# Tuning a nanobody against a DUF2187 family protein

The target is a DUF2187 family protein from Bacillaceae: MRSEKRLLHNHSAVKIGDMIKWEREVIQQRQKENVTLTGEVIKINENSVIVRLLDPTLTKLLRIENDLTNVHHNRYSILTS

The starting nanobody, numbered sequentially rather than by an antibody scheme: QVQLQESGGGLVQAGGSLRLTCALSERIGSISRVGWFRQPPGKEREFVASLRVRDGRTHYTDSVKGRFTISRDNAENTLYLQMNSLKTEDTAVYYCAAWRLPRDLSYPSKYYWGQGTQVTVSS

Predicted starting complex, target first:
């Protein structure tokens, strides 16, 4: 399964300090839109990473209280240099 | 408080090059990460590139990798974005950004943004 393959790859490859990108579906102006998000990995869990958002204006859109959010290993891509 | 000022934006033909400059009011060494975002017309602001200050490691969004280069000059407190092989989809307001990211996560991150500089790529 592509989702399980991504989970295993990301869990084994990701490191603290890595930059990742992921997408969220949000509602803006009464329409569903996909937003691409970028953040820095600060903690690696079994199924997910905790990331710090680089653009804090997105916290309101994501309905989070601070610049930290949890991203499942099958939902992000690791950015390369 | 860190202040950032972008310059170097303008009108350029597709295939051309442009170099953006960002002047910071404080030493880069007090900053955890610096970078560039852009806001295309009618779209949300999006990540372009970043540079981690402690070791110089860089990251790029896929659409600019191989064409754009982020760099810095600590002596002049200056961040650069060299943009080569420009495409019409690179048209956006480009923002310089700096981050103070405390090691102790109980302290809030601090985010500093420039005012933006317009880059317009014509075909």
């Amino acid at each position: 399964m592509r989702s399980e393959k991504r989970l295993l790859h990301n869990h084994s490859a990701v490191k603290i300090g890595d930059m990742i990108k992921w997408e969220r579906e949000v509602i803006q102006q009464r329409q569903k839109e996909n937003v691409t998000l970028t953040g820095e990995v600060i903690k690696i869990n079994e199924n997910s990473v905790i990331v710090r958002l680089l653009d804090p204006t997105l916290t309101k859109l994501l309905r989070i209280e601070n610049d930290l959010t949890n991203v499942h290993h099958n939902r992000y891509s690791i950015l390369t240099s | 408080q860190v202040q950032l000022q972008e310059s170097g934006g303008g009108l350029v033909q597709a295939g051309g090059s442009l170099r953006l400059t960002c002047a910071l009011s404080e030493r880069i060494g007090s900053i955890s990460r610096v970078g560039w975002f852009r806001q295309p017309p009618g779209k949300e602001r999006e990540f372009v590139a970043s540079l981690r200050v402690r070791d110089g490691r860089t990251h790029y969004t896929d659409s600019v990798k191989g064409r754009f280069t982020i760099s810095r000059d600590n002596a002049e407190n200056t961040l650069y974005l060299q943009m080569n092989s420009l495409k019409t989809e690179d048209t956006a307001v480009y923002y310089c950004a700096a981050w103070r990211l405390p090691r102790d996560l109980s302290y809030p991150s601090k985010y500093y943004w420039g005012q933006g500089t317009q880059v317009t790529v014509s075909s």

Every structure and every effect on binding described here comes from computation, not from an experiment.

## CDR3 and the target's Leu54

The first step, S50T/S109N/Y111N, leaves predicted affinity about where it was. The binder's Tyr111 lies against target Leu54, Pro56 and Asp67, hydrogen bonding to Asp67 and the Leu53 backbone; asparagine keeps only the Pro56 contact. Asn109 retains serine's bond to target Arg52 but drops the one to Asp67, while Thr50 sits more snugly against target Met19. Gains may be offsetting losses, and the starting design remains the parent sequence.

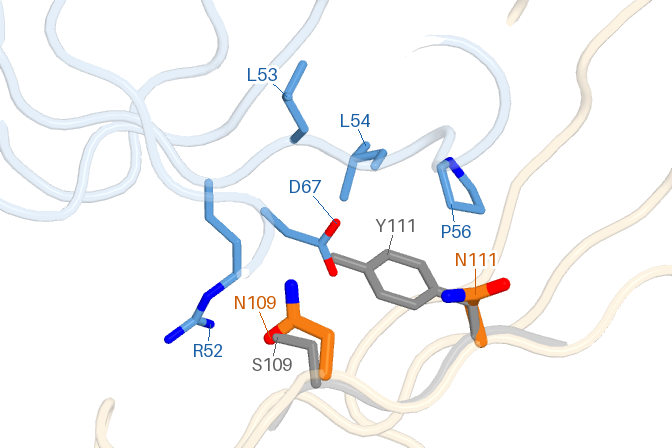
Y111N and S109N near target Arg52, Leu53, Leu54, Pro56 and Asp67, with old side chains gray, new ones orange and target residues blue. These views use one predicted model apiece and draw its polar contacts as dashes; a bond that most other predictions lack is treated as absent in the text.

With W99V/P102Y, predicted binding is far weaker. The binder's Trp99 covers target Leu54 and hydrogen bonds to its backbone, whereas Pro102 only grazes target Arg52. The mutant cannot be placed reliably on the target, so there are no new contacts to read. Losing the indole is a plausible cause, though Tyr102 could also be responsible.

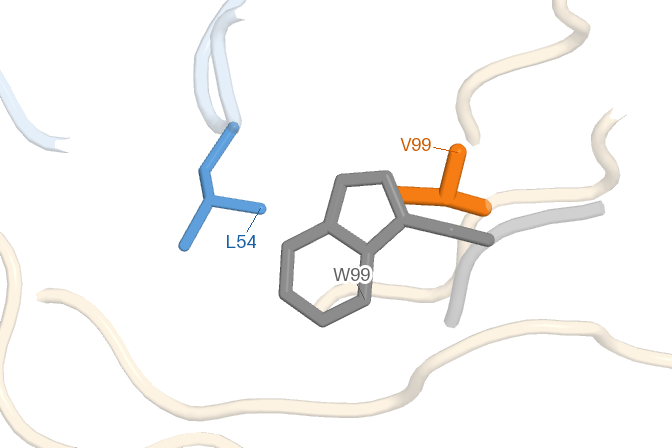
W99V beside target Leu54.

## CDR2, CDR1 and the surface around Met19

H59W/L101I/Y111T comes out ahead in the prediction and becomes the parent sequence. Trp59 meets the same target residues as histidine, Met19 and Leu79, but its larger ring probably covers these greasy side chains better. Ile101 rests against target Arg52 as leucine did. Thr111 keeps only target Pro56 from tyrosine's contacts, suggesting again that this tyrosine is dispensable. The three mutations share the credit.

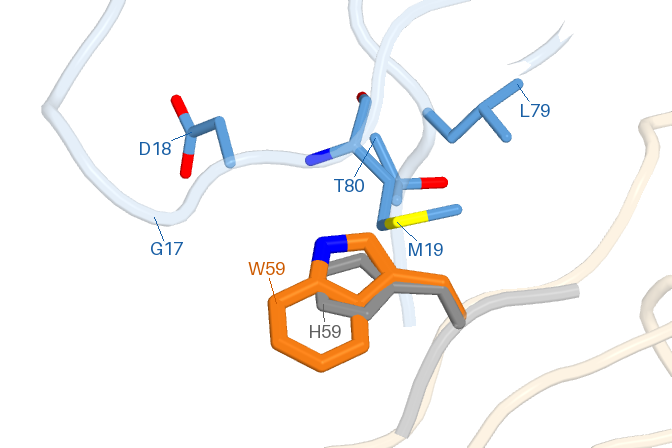
H59W with target Asp18, Met19, Leu79 and Thr80.

R33L/S50G/T111L is predicted to be very harmful. The binder's Arg33 forms a salt bridge with target Glu40, and leucine replaces it with only glancing contact with target Met19 and Leu54. Gly50 gives up serine's faint touch on Met19, while Leu111 still meets target Pro56. The missing charge pair is the likeliest explanation, although it is not tested alone.

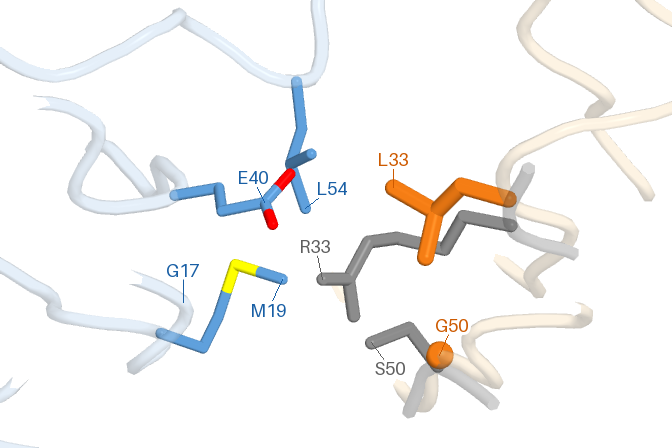
R33L and S50G near target Met19, Glu40 and Leu54.

## CDR3 along the target's Arg52 and Ile42

Predicted affinity rises with R54S/P102R, and both mutations are carried forward. Binder position 54 has no lasting target contact as arginine or serine. Arg102, unlike the proline before it, hydrogen bonds through its backbone to target Arg52, and the binder's Ile101 now reaches target Glu40, although Ser109 loses its bonds to target Asp67. Removing proline's rigid ring may let the loop settle differently, but neither mutation is isolated.

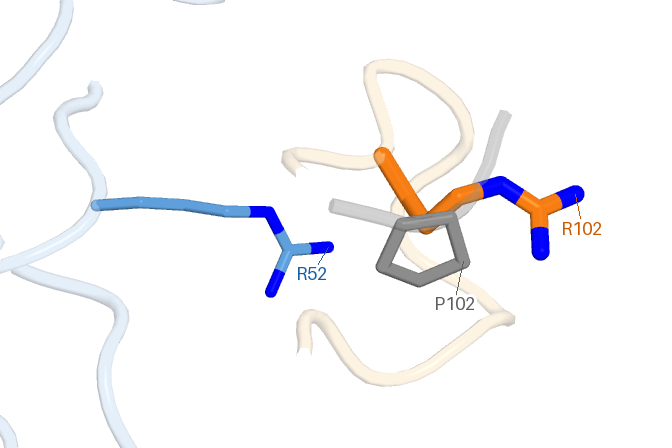
P102R next to target Arg52.

For L105W/Y107L, the predicted effect is neutral. Trp105 rests on the same hydrophobic target residues as leucine, Ile42 and Leu68, and adds a backbone hydrogen bond to target Arg52. Leu107 keeps tyrosine's bond to that arginine, which also runs through the backbone and needs no particular side chain. The extra bulk at 105 brings no evident benefit, and the parent sequence stays.

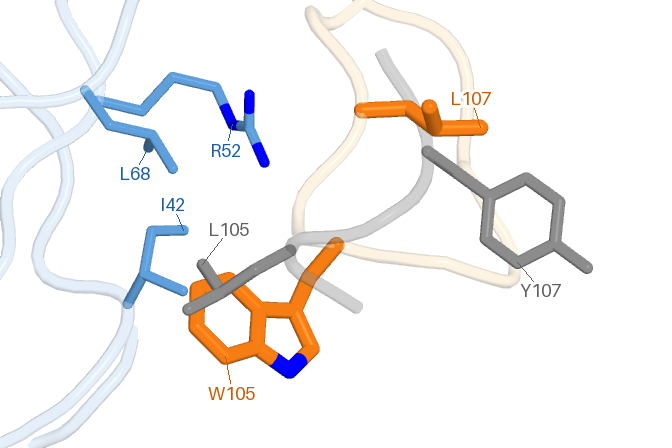
L105W and Y107L by target Ile42, Arg52 and Leu68.

T58K/L105I is predicted to be harmless, but no improvement. Lys58 preserves threonine's backbone hydrogen bond to target Ser81. Ile105 stays on target Leu68 while losing Ile42, so this position seems to accept several hydrophobic shapes.

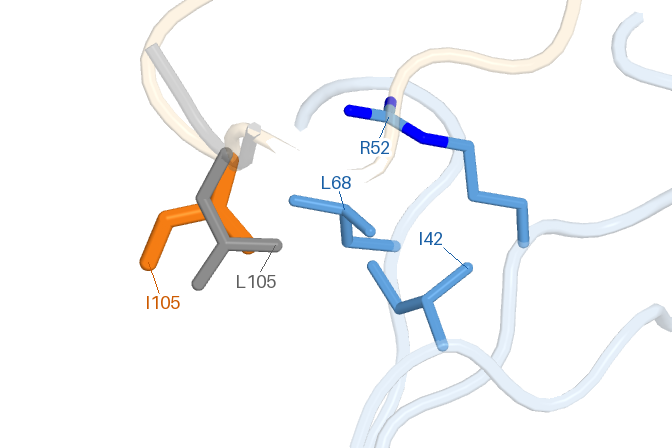
L105I with target Ile42, Arg52 and Leu68.

## Binder position 50 and the middle of CDR3

S50F/R103F falls far behind in the prediction. Phe50 reaches target Met19 and Leu54, much more contact than serine makes, but the binder's Arg33 and Phe47 both lose their hold on Met19. Meanwhile, Phe103 abandons target Ile16 and Ile42, which the arginine lay against. The ring at 50 may displace useful neighbors, though the loss at 103 could matter as much.

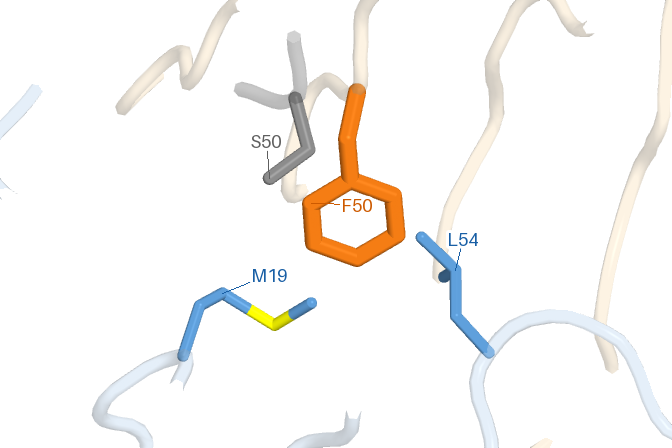
S50F near target Met19 and Leu54.

R100N, on its own, is predicted to be helpful and joins the parent sequence. Arg100 has no stable target contact, and asparagine merely brushes target Arg52. The gains appear elsewhere: the binder's Trp99 hydrogen bonds to target Glu40, Trp59 bonds to target Asp18, and Glu44 meets target Leu58, while Arg33 lets go of target Gly17 and Met19. The benefit therefore looks indirect, perhaps from a reshaped loop or less positive charge near the target's Arg52.

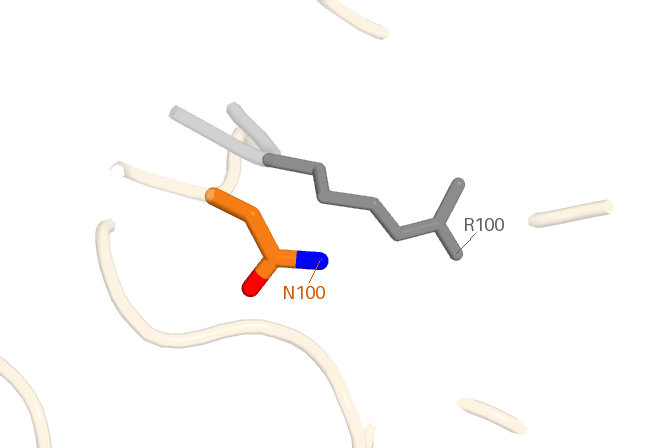
R100N, with no target residue close enough to be drawn.

## The tryptophans at 99 and 59

Predicted affinity falls sharply with T58L/W99V/S109H. Val99 cannot make the indole's hydrogen bond to target Glu40 and hardly reaches target Leu54. His109 keeps serine's bond to target Asp67 but only leans against target Arg52, and position 58 stays marginal with either side chain. This is another large loss involving W99V, which points toward the tryptophan without proving its role.

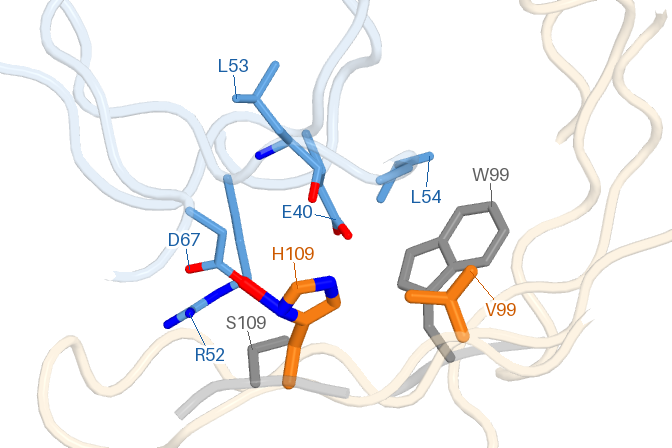
S109H and W99V with target Glu40, Arg52, Leu54 and Asp67.

The predicted effect of S50V/W59H is strongly negative. Val50, like serine, just skims target Met19. His59 leaves the target's Asp18, Met19 and Leu79 for Thr80, and the neighboring binder Tyr60 loses both its backbone pairing with Thr80 and its contact with target Ser81. The large ring at 59 seems to help keep this stretch aligned, although valine may add to the damage.

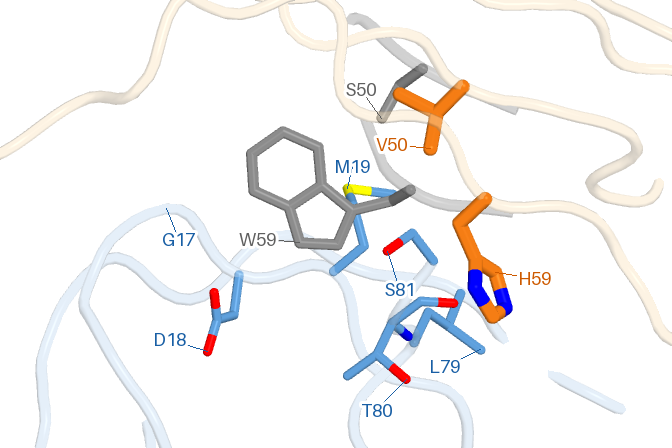
W59H and S50V near target Asp18, Met19, Leu79, Thr80 and Ser81.

## The CDR3 edge and the CDR2 face

Y107K makes no real difference to predicted binding and is not kept. Neither tyrosine nor lysine holds a consistent target contact, so even a new positive charge finds no steady partner here.

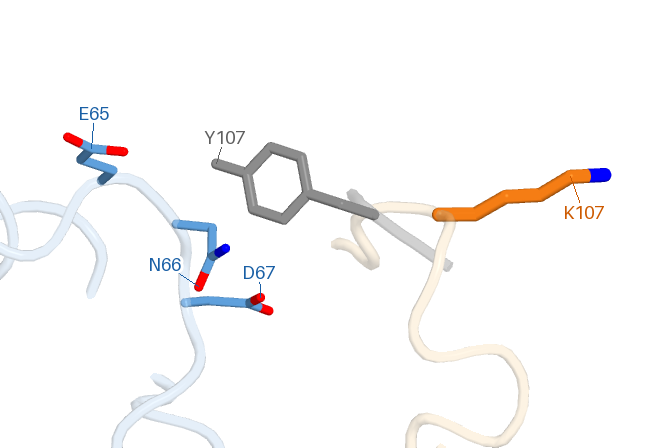
Y107K near target Glu65, Asn66 and Asp67.

S50W/W59N comes out far behind in the prediction. The new tryptophan at 50 only grazes target Gly17, Met19 and Thr80. Asn59 touches Thr80 but gives up target Asp18, Met19 and Leu79, and the binder's Tyr60 again loses its grip on the end of the target chain. An indole at 50 apparently cannot stand in for one at 59.

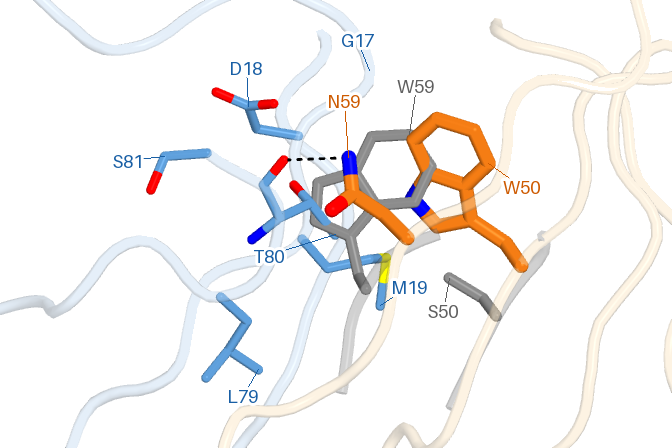
W59N and S50W with target Gly17, Asp18, Met19, Leu79 and Thr80.

## Charged and polar contacts from CDR1 and CDR3

Predicted binding is much weaker with R33L/R103G/S109D. Leu33 now sits properly against target Met19 and Leu54, but the salt bridge to target Glu40 is gone. Asp109 forms a salt bridge with target Arg52 and loses serine's bond to target Asp67, a like charge it may repel. Position 103 has no persistent contact before or after, though glycine could loosen the loop. The new contacts do not make up for the losses, and R33L is again a suspect.

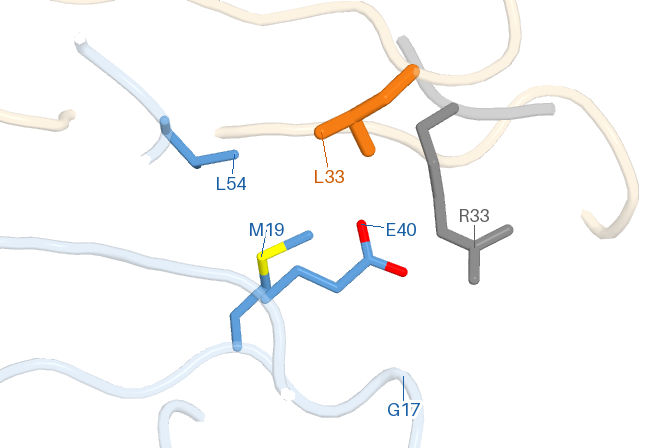
R33L near target Met19, Glu40 and Leu54.

Y107L alone is harmless in the prediction and leaves the parent sequence in place. Leucine, like tyrosine, stays essentially clear of the target, consistent with a side chain that contributes little.

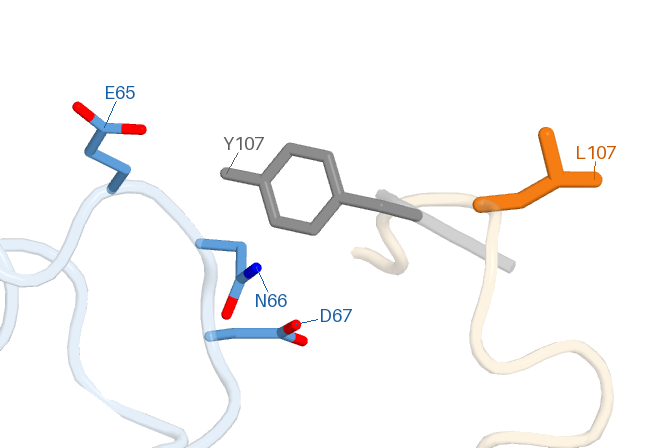
Y107L near target Glu65, Asn66 and Asp67.

## CDR2 and CDR3 together

W59H/W99Q/Y107A lowers predicted affinity by a large margin. His59 stays on target Met19 and Leu79 this time, but loses target Asp18, and the binder's Tyr60 no longer pairs with target Thr80. Gln99 hydrogen bonds to the target's Leu54 backbone, yet lacks tryptophan's nonpolar contact there and its bond to Glu40. Ala107 gains a backbone bond to target Arg52. Smaller polar residues seem to be poor substitutes for the two indoles.

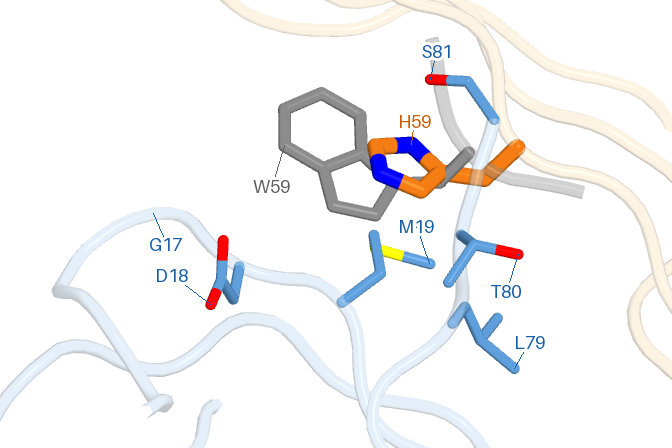
W59H with target Asp18, Met19, Leu79, Thr80 and Ser81.

Y107N/S109Y finishes level with the parent sequence in the prediction and is not adopted. Asn107 stays off the target, as tyrosine did. Tyr109 trades serine's bonds to target Arg52 and Asp67 for a backbone bond to Arg52, while the binder's Arg57 gains a salt bridge with target Asp18. Serine's particular bonds thus appear replaceable.

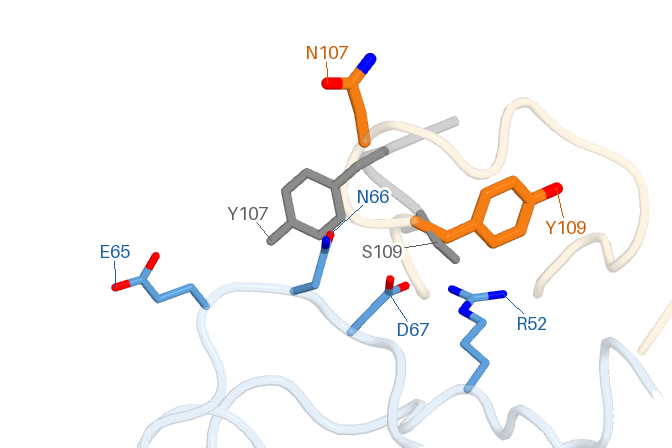
S109Y and Y107N by target Arg52, Glu65, Asn66 and Asp67.

N100F/I101L/Y107W is predicted to be harmful. Phe100 brushes target Arg52 just as asparagine does, and positions 101 and 107 have no firm target contact in either version, so the contacts do not explain the drop. Since position 100 mattered on its own earlier, an effect on loop shape is one possibility.

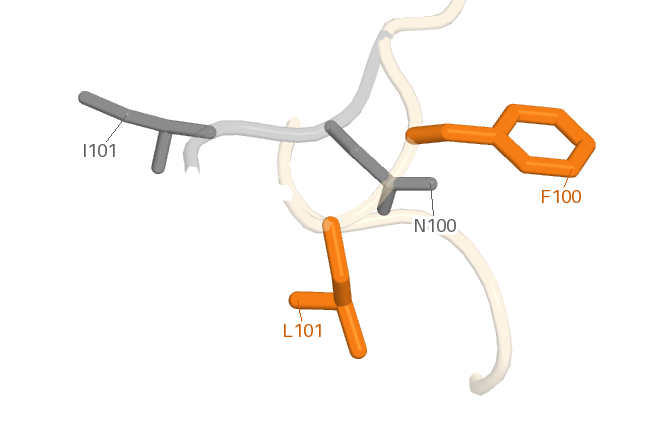
I101L and N100F, with the old binder laid onto the new pose and no target residue close enough to be drawn.

With W59H/W99I/Y107A, predicted affinity falls. His59 touches target Met19, Leu79 and Thr80 but not Asp18, and the backbone pairing between binder Tyr60 and target Thr80 is lost again. Ile99 scarcely reaches target Leu54 and cannot bond to Glu40, while Ala107 bonds to target Arg52 through its backbone. The drop is milder than in the otherwise identical Gln99 variant, hinting that isoleucine suits this site somewhat better than glutamine.

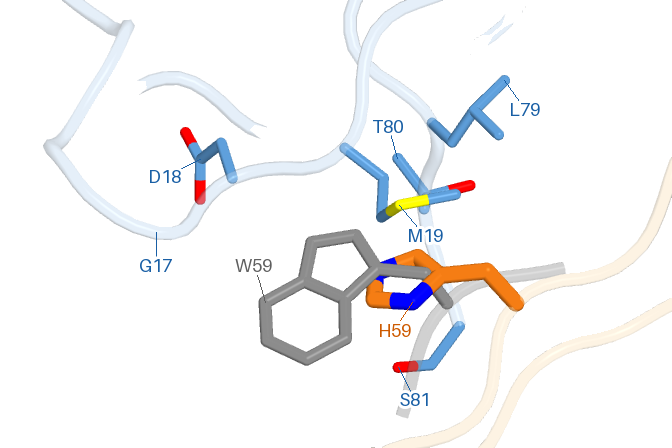
W59H near target Asp18, Met19, Leu79, Thr80 and Ser81.

## What the target wants from a binder

The best design overall is the parent sequence reached with R100N. It carries R54S/H59W/R100N/L101I/P102R/Y111T, has a confidently modelled interface, and is predicted to bind far more strongly than the start.

Its sequence is: QVQLQESGGGLVQAGGSLRLTCALSERIGSISRVGWFRQPPGKEREFVASLRVSDGRTWYTDSVKGRFTISRDNAENTLYLQMNSLKTEDTAVYYCAAWNIRRDLSYPSKTYWGQGTQVTVSS

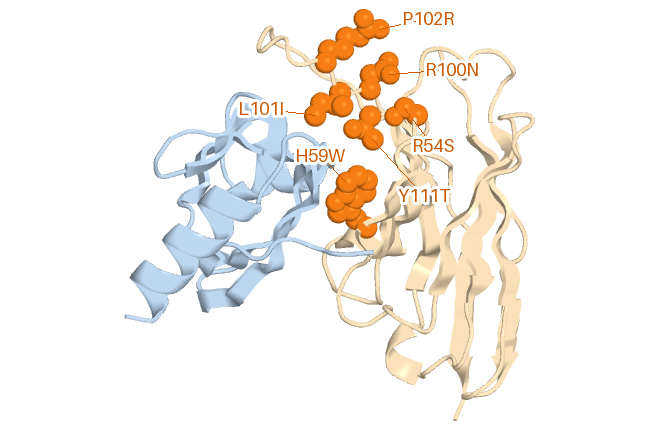
The whole final complex, with the target pale blue, the binder pale orange and side chains that differ from the start as orange spheres.

The predictions favor large aromatics that can also donate a hydrogen bond at binder positions 59 and 99. Trp59 covers target Met19 and Leu79 and bonds to Asp18, while Trp99 covers target Leu54 and bonds to Glu40. They also favor Arg33 as a positive partner for target Glu40. Every step replacing one of these three comes out behind, though always with other mutations present.

The framework supplies much of the remaining modelled interface and was never mutated. Its Phe37, Phe47 and Trp113 meet the target around Leu54, Met19 and Pro56, respectively. Binder Arg45 pairs with target Asp55, binder Asp62 with target Lys21, and binder Tyr60 and Lys65 hold target Thr80 and Ser81.

Elsewhere in the binder, the predictions favor a small hydroxyl side chain at 50 and asparagine at 100, the only mutation shown to help by itself. Position 105 accepts several hydrophobic residues, 111 does not need its tyrosine, and 107 is largely indifferent. They argue against shrinking either tryptophan or trading Arg33 for a hydrophobic residue. With less certainty, they also discourage glycine or hydrophobic residues at 50, replacing Arg103, and histidine or aspartate at 109.